# Side-chain swaps in a nanobody against Protein SCO1/2

The target was Protein SCO1/2 from Acetobacteraceae.

Target sequence: MNRRAFVKAGLAAAAAPLALPLTAQTATFTSRGANYFTDAVVTTHEGRQARFYTDLLKNRRVIINFVFVGCTDICDSVTQNLVAVQELLGDRVGRDIFMYSISLLPDFDTPEVLKDYAERFAVKPGWSFLTGQPAEIDLLRWRLGFADIDPERDANIFEHAAMLRIGEERLDRWAMAAALLAPESLVGTINRVLPPPRAL

Starting nanobody (both chains numbered sequentially, without an antibody scheme): QVQLVESGGGLVQAGGSLRLSCGASGTLSELNVVGWYRQASGKQRELVASITSKGRASYADSVKGRFTISRDNAKNTVYLQMNSLKPEDTAVYYCKALLSDSSSYELYWGQGTQVTVSS

All structures and outcomes below were computational predictions, and none was measured in the laboratory.

## 1. Ser100 to Ala

Swapping Ser100 in the binder's CDR3 to Ala left the ranking essentially unchanged. Neither side chain held a steady contact with the target. Elsewhere, binder Leu47 met target Thr110 and binder Thr52 met target Thr72, without evident benefit. The starting sequence remained the working design.

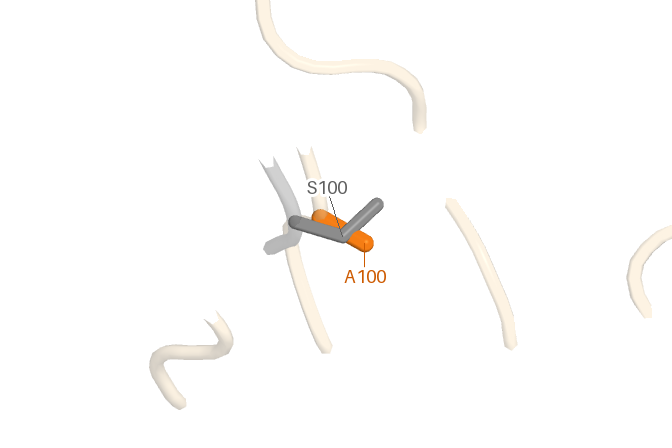
Ser100 to Ala, with no target residue near enough to be drawn; close-ups show the old side chain in gray, the new one in orange and target residues in blue. In every panel, a dashed line is a polar contact in that particular model; some don't hold up in repeat predictions, and the text doesn't count them.

## 2. Tyr105 to Phe

With CDR3 Tyr105 changed to Phe, the modelled interface neither improved nor deteriorated. Both rings lay against target Phe158, suggesting that the tyrosine hydroxyl contributed little. Binder Leu47 again reached target Thr110. The swap was not kept.

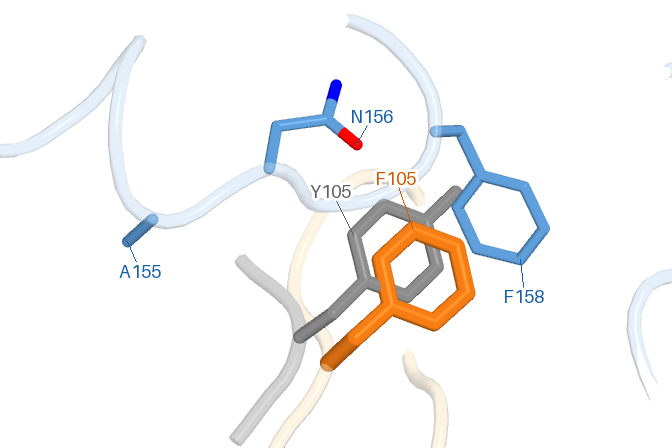
Tyr105 to Phe, shown with target Ala155, Asn156 and Phe158.

## 3. Val34 to Met

The mutant carrying Met in place of CDR1 Val34 ranked far higher. Both residues only grazed target Phe108. The contacts gained elsewhere, binder Leu47 with target Thr110 and binder Thr52 with target Thr72, had also appeared in mutant 1 to no effect, so contacts did not explain the gain. This position usually faces the nanobody core, where Met may have supported the binding loops better. This mutant became the working design.

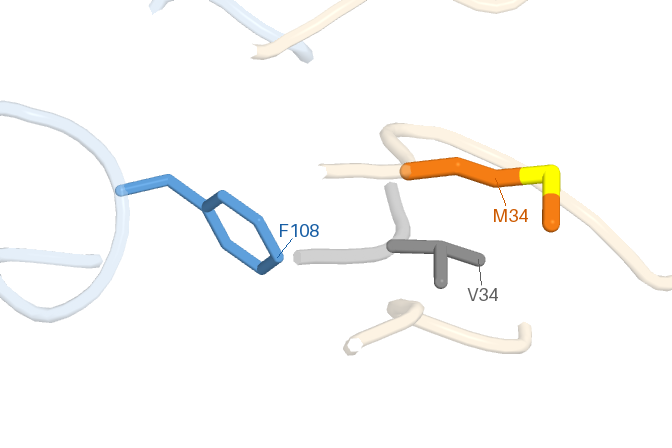
Val34 to Met, shown with target Phe108.

## 4. Asn32 to His and Ser103 to His

Together, Asn32 to His in CDR1 and Ser103 to His in CDR3 were predicted to impair binding. Asn32 had brushed target Phe68, Gly70 and Phe158, whereas His32 rested against Phe158. Ser103 had lightly touched target Asn156, but His103 found no lasting partner. Binder Leu107 also lost target Phe108. The bulkier rings may have disturbed the fit, although the loss could not be assigned to either swap. Both were discarded.

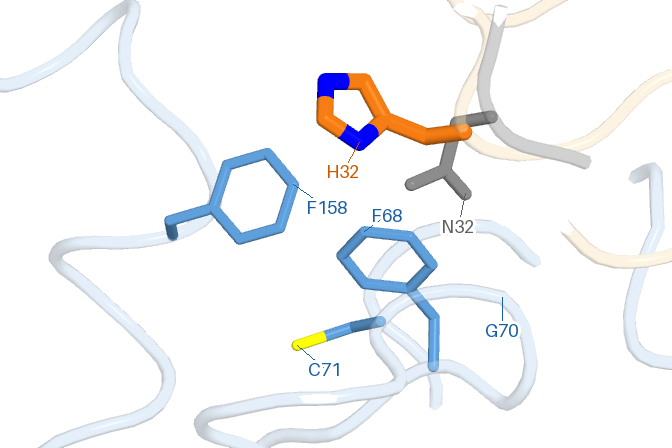
Asn32 to His, shown with target Phe68, Gly70, Cys71 and Phe158.

## 5. Val33 to Leu

The modelled interface deteriorated when CDR1 Val33 became Leu. The longer side chain kept valine's contact with target Phe108 and extended to Gly70. Binder Tyr37 gained packing against target Asp107, while binder Leu107 parted from target Leu105. The extra bulk seemed to redistribute the packing without improving it, and Val33 was retained.

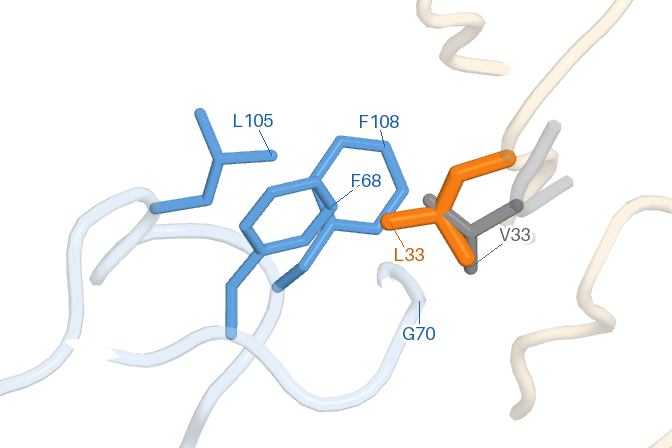
Val33 to Leu, shown with target Phe68, Gly70, Leu105 and Phe108.

## 6. Leu98 to Ala

Shortening CDR3 Leu98 to Ala gave a mutant that ranked lower. Leucine had rested against target Phe68, whereas alanine contacted Phe108 instead. Binder Leu107 also lost both target Leu105 and Phe108. A new backbone hydrogen bond between binder Ser103 and target Asn156 did not compensate. A methyl group was probably too small to fill this hydrophobic patch, and the working design kept Leu98.

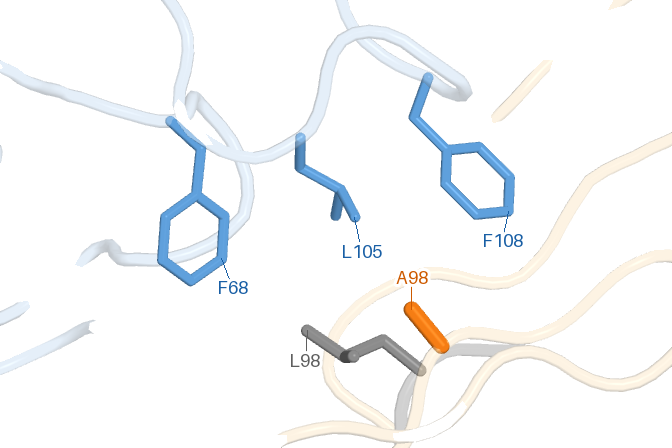
Leu98 to Ala, shown with target Phe68, Leu105 and Phe108.

## 7. Tyr105 to Ile

Tyr105 to Ile was predicted to impair binding severely. In the working design the tyrosine lay against target Ile157, but the mutant could not be placed reliably on the target, leaving no new contacts to interpret. Isoleucine branches next to the backbone and may have suited this part of CDR3 poorly. The swap was dropped.

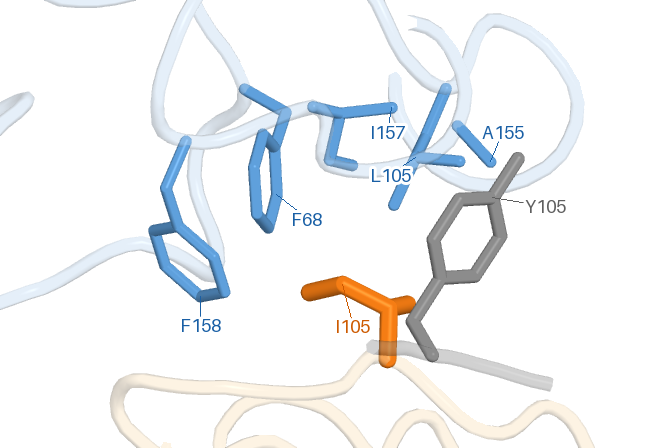
Tyr105 to Ile, shown with target Phe68, Leu105, Ala155, Ile157 and Phe158.

## 8. Arg56 to Tyr

Replacing CDR2 Arg56 with Tyr improved the modelled interface. The arginine had donated a hydrogen bond to the backbone of target Val69, but it also lay against target Arg120, bringing like charges together. Tyrosine gave up that hydrogen bond and kept the packing against Arg120, while binder Ser58 gained a hydrogen bond to target Asp116. Relief of repulsion was a plausible cause, and an aromatic ring is also a good partner for an arginine side chain. Tyr56 joined Met34 in the working design.

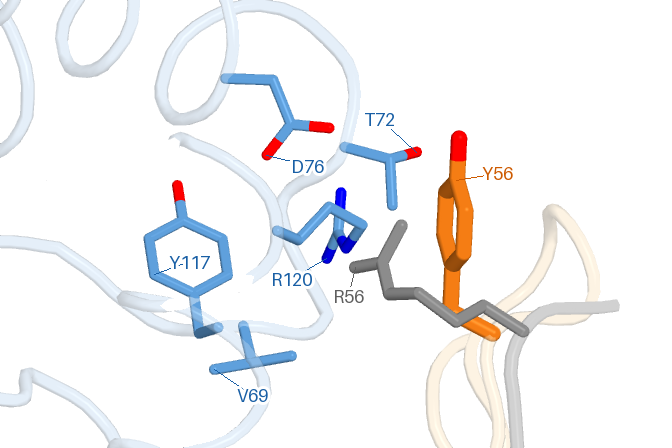
Arg56 to Tyr, shown with target Val69, Thr72, Asp76, Tyr117 and Arg120.

## 9. Asp101 to Thr and Tyr105 to Phe

The CDR3 double mutant, Asp101 to Thr with Tyr105 to Phe, ranked about level with the working design. Position 101 had no persistent target contact as either residue, and Phe105 reproduced the tyrosine's packing against target Asn156 and Phe158. Neither the lost charge nor the lost hydroxyl appeared to matter much, and neither swap was carried forward.

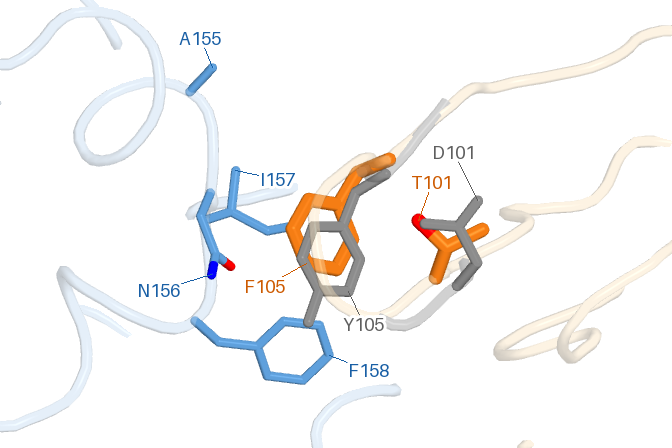
Tyr105 to Phe with Asp101 to Thr, shown with target Ala155, Asn156, Ile157 and Phe158.

## 10. Val33 to Leu

Val33 to Leu, now in the Tyr56 background, made no appreciable difference to predicted binding. Leucine again added target Gly70 to the existing contact with Phe108. Binder Leu107 again lost target Leu105, and binder Tyr105 lost target Asn156. The contacts did not reveal why the penalty seen in mutant 5 was absent, but the larger residue helped in neither background. The working design was unchanged.

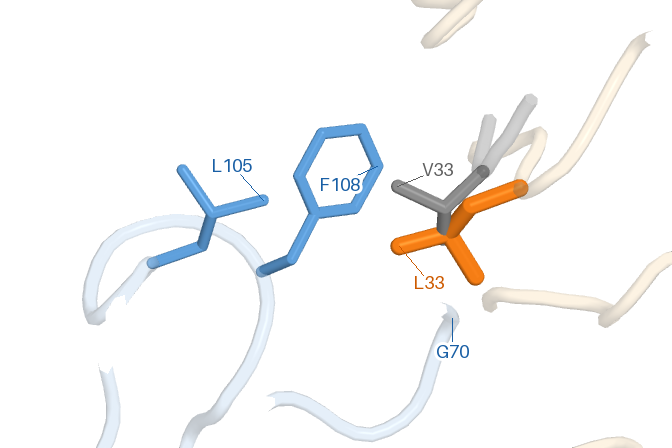
Val33 to Leu, shown with target Gly70, Leu105 and Phe108.

## 11. Val33 to Met and Tyr56 to Lys

When Val33 to Met was combined with Tyr56 to Lys, the modelled interface deteriorated sharply. Val33 had contacted target Phe108 and Tyr56 had contacted target Arg120, but the mutant yielded no dependable binding geometry. Methionine may have crowded the first site, and lysine would have restored a positive charge beside Arg120. The two effects could not be separated, and both swaps were rejected.

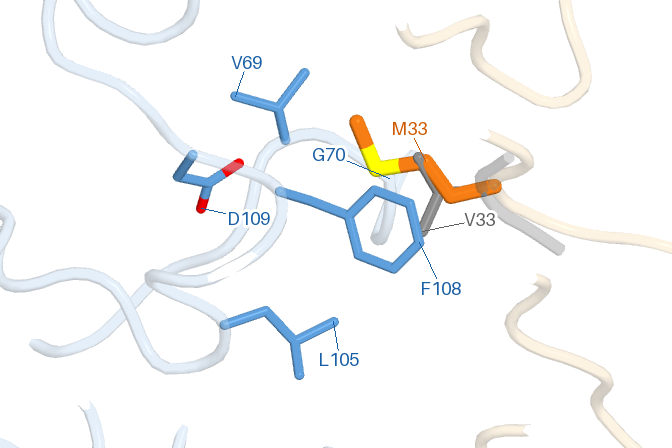
Val33 to Met, shown with target Val69, Gly70, Leu105, Phe108 and Asp109.

## 12. Ser100 to Ala and Tyr105 to Phe

Pairing Ser100 to Ala with Tyr105 to Phe was predicted to improve binding. Ala100 came just within reach of target Phe158, whereas the serine had lacked a steady partner. The ring at position 105 shifted from target Asn156 and Phe158 to the hydrophobic group of Phe68, Leu105 and Ile157. Binder Asn32 also settled against target Gly70, and binder Ser50 against target Phe108.

Each swap had been neutral alone in the starting design, so neither could be credited separately. Together, in this background, they may have let CDR3 sit more closely on the nonpolar surface. Both entered the working design.

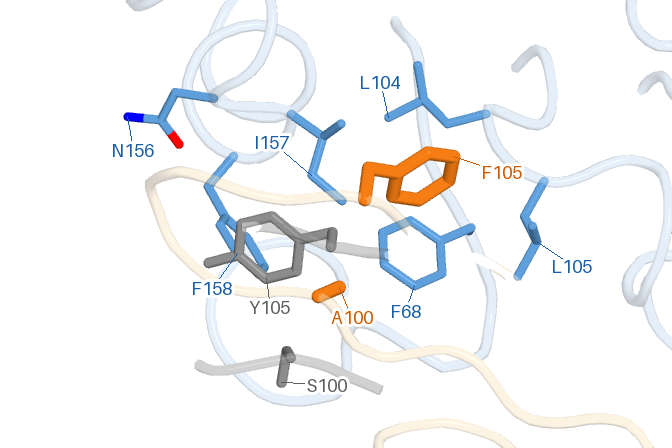
Tyr105 to Phe with Ser100 to Ala, shown with target Phe68, Leu104, Leu105, Asn156, Ile157 and Phe158.

## 13. Leu98 to Ser

The Leu98 to Ser mutant ranked far lower. Leucine had covered target Phe68, and with serine no trustworthy complex was obtained. As with alanine in mutant 6, the likely cause was lost hydrophobic bulk, perhaps aggravated here by a hydroxyl facing a nonpolar surface. Leu98 stayed.

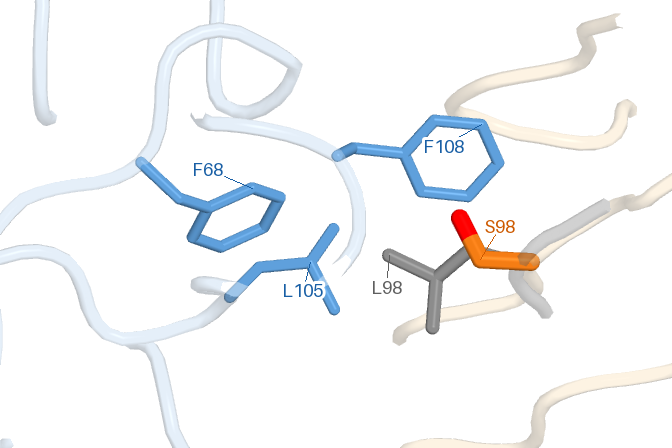
Leu98 to Ser, laid onto the earlier design's pose and shown with target Phe68, Leu105 and Phe108.

## 14. Ala97 to Asp

Introducing Asp in place of Ala97, at the base of CDR3, greatly impaired predicted binding. Alanine had made only marginal contact with target Phe108, and the mutant's placement was too uncertain to analyse. This position commonly points into the nanobody fold, so a poorly solvated charge may have disrupted the loop. The swap was not adopted.

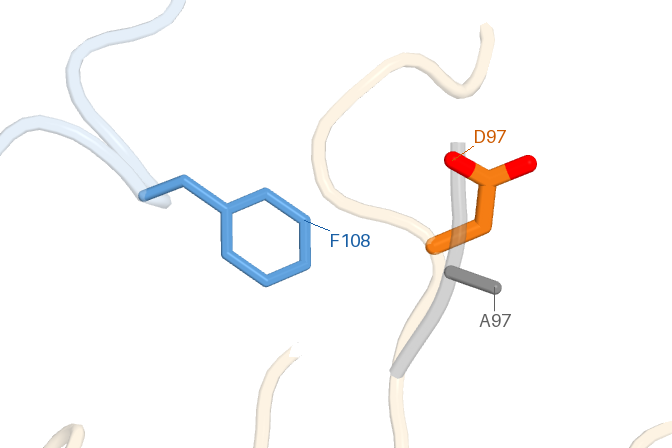
Ala97 to Asp, laid onto the earlier design's pose and shown with target Phe108.

## 15. Phe105 to Asn

With Phe105 swapped to Asn, the modelled interface improved. Phenylalanine had contacted target Phe68, Leu105 and Ile157. Asparagine stayed against Ile157, added Asn156 and formed a hydrogen bond to the Ile157 backbone. That bond, which neither Phe nor Ile could make through its side chain, may have outweighed the lost hydrophobic contact. This mutant became the working design.

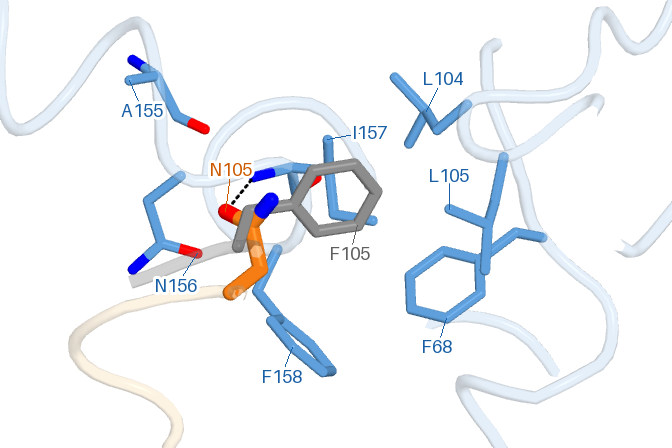
Phe105 to Asn, shown with target Phe68, Leu104, Leu105, Ala155, Asn156, Ile157 and Phe158.

## Final design and target preferences

The best design came from mutant 15 and differed from the start by Val34 to Met, Arg56 to Tyr, Ser100 to Ala and Tyr105 to Asn. It ranked far higher than the starting nanobody, and its interface was predicted with confidence.

Final sequence: QVQLVESGGGLVQAGGSLRLSCGASGTLSELNVMGWYRQASGKQRELVASITSKGYASYADSVKGRFTISRDNAKNTVYLQMNSLKPEDTAVYYCKALLADSSSNELYWGQGTQVTVSS

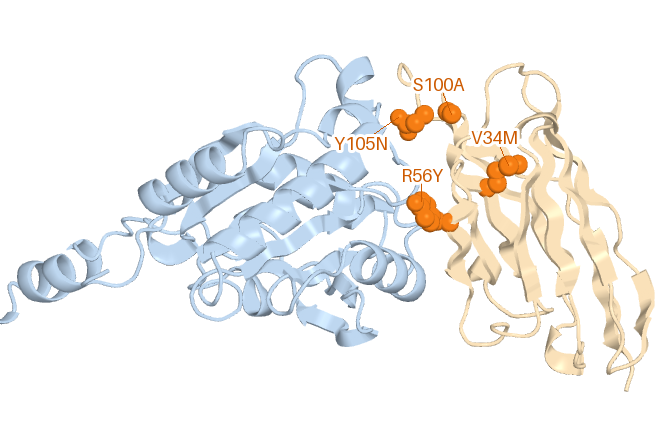
The final complex, with the target in pale blue, the binder in pale orange and the side chains that differ from the start as orange spheres.

The predictions favored close hydrophobic coverage of the target's loop residues Phe68, Leu105 and Phe108. Binder Leu98 covered Phe68, binder Leu107 lay against Leu105 and Phe108, and binder Val33, Leu47 and Lys96 also contacted Phe108. Position 98 called for a large nonpolar side chain, while Val sufficed at 33. Met at 34 gave the one large gain, probably indirectly.

Polar contacts surrounded this patch. Target Asp107 formed a salt bridge with binder Lys96 and a backbone hydrogen bond with binder Tyr37, while target Asp116 paired with binder Ser58 and the target Gly70 backbone with binder Asn32. These binder residues were not tested individually. Beside target Arg120, the predictions preferred a neutral aromatic residue at 56. Near target Asn156 and Ile157, they tolerated Tyr or Phe at 105 but, with Ala100 present, preferred Asn, whose amide could bond to the target backbone.

The predictions disfavored small or polar residues at 98, Asp at 97, Ile at 105, a positive charge at 56 and the paired histidines at 32 and 103, and they gave no reward for enlarging residue 33.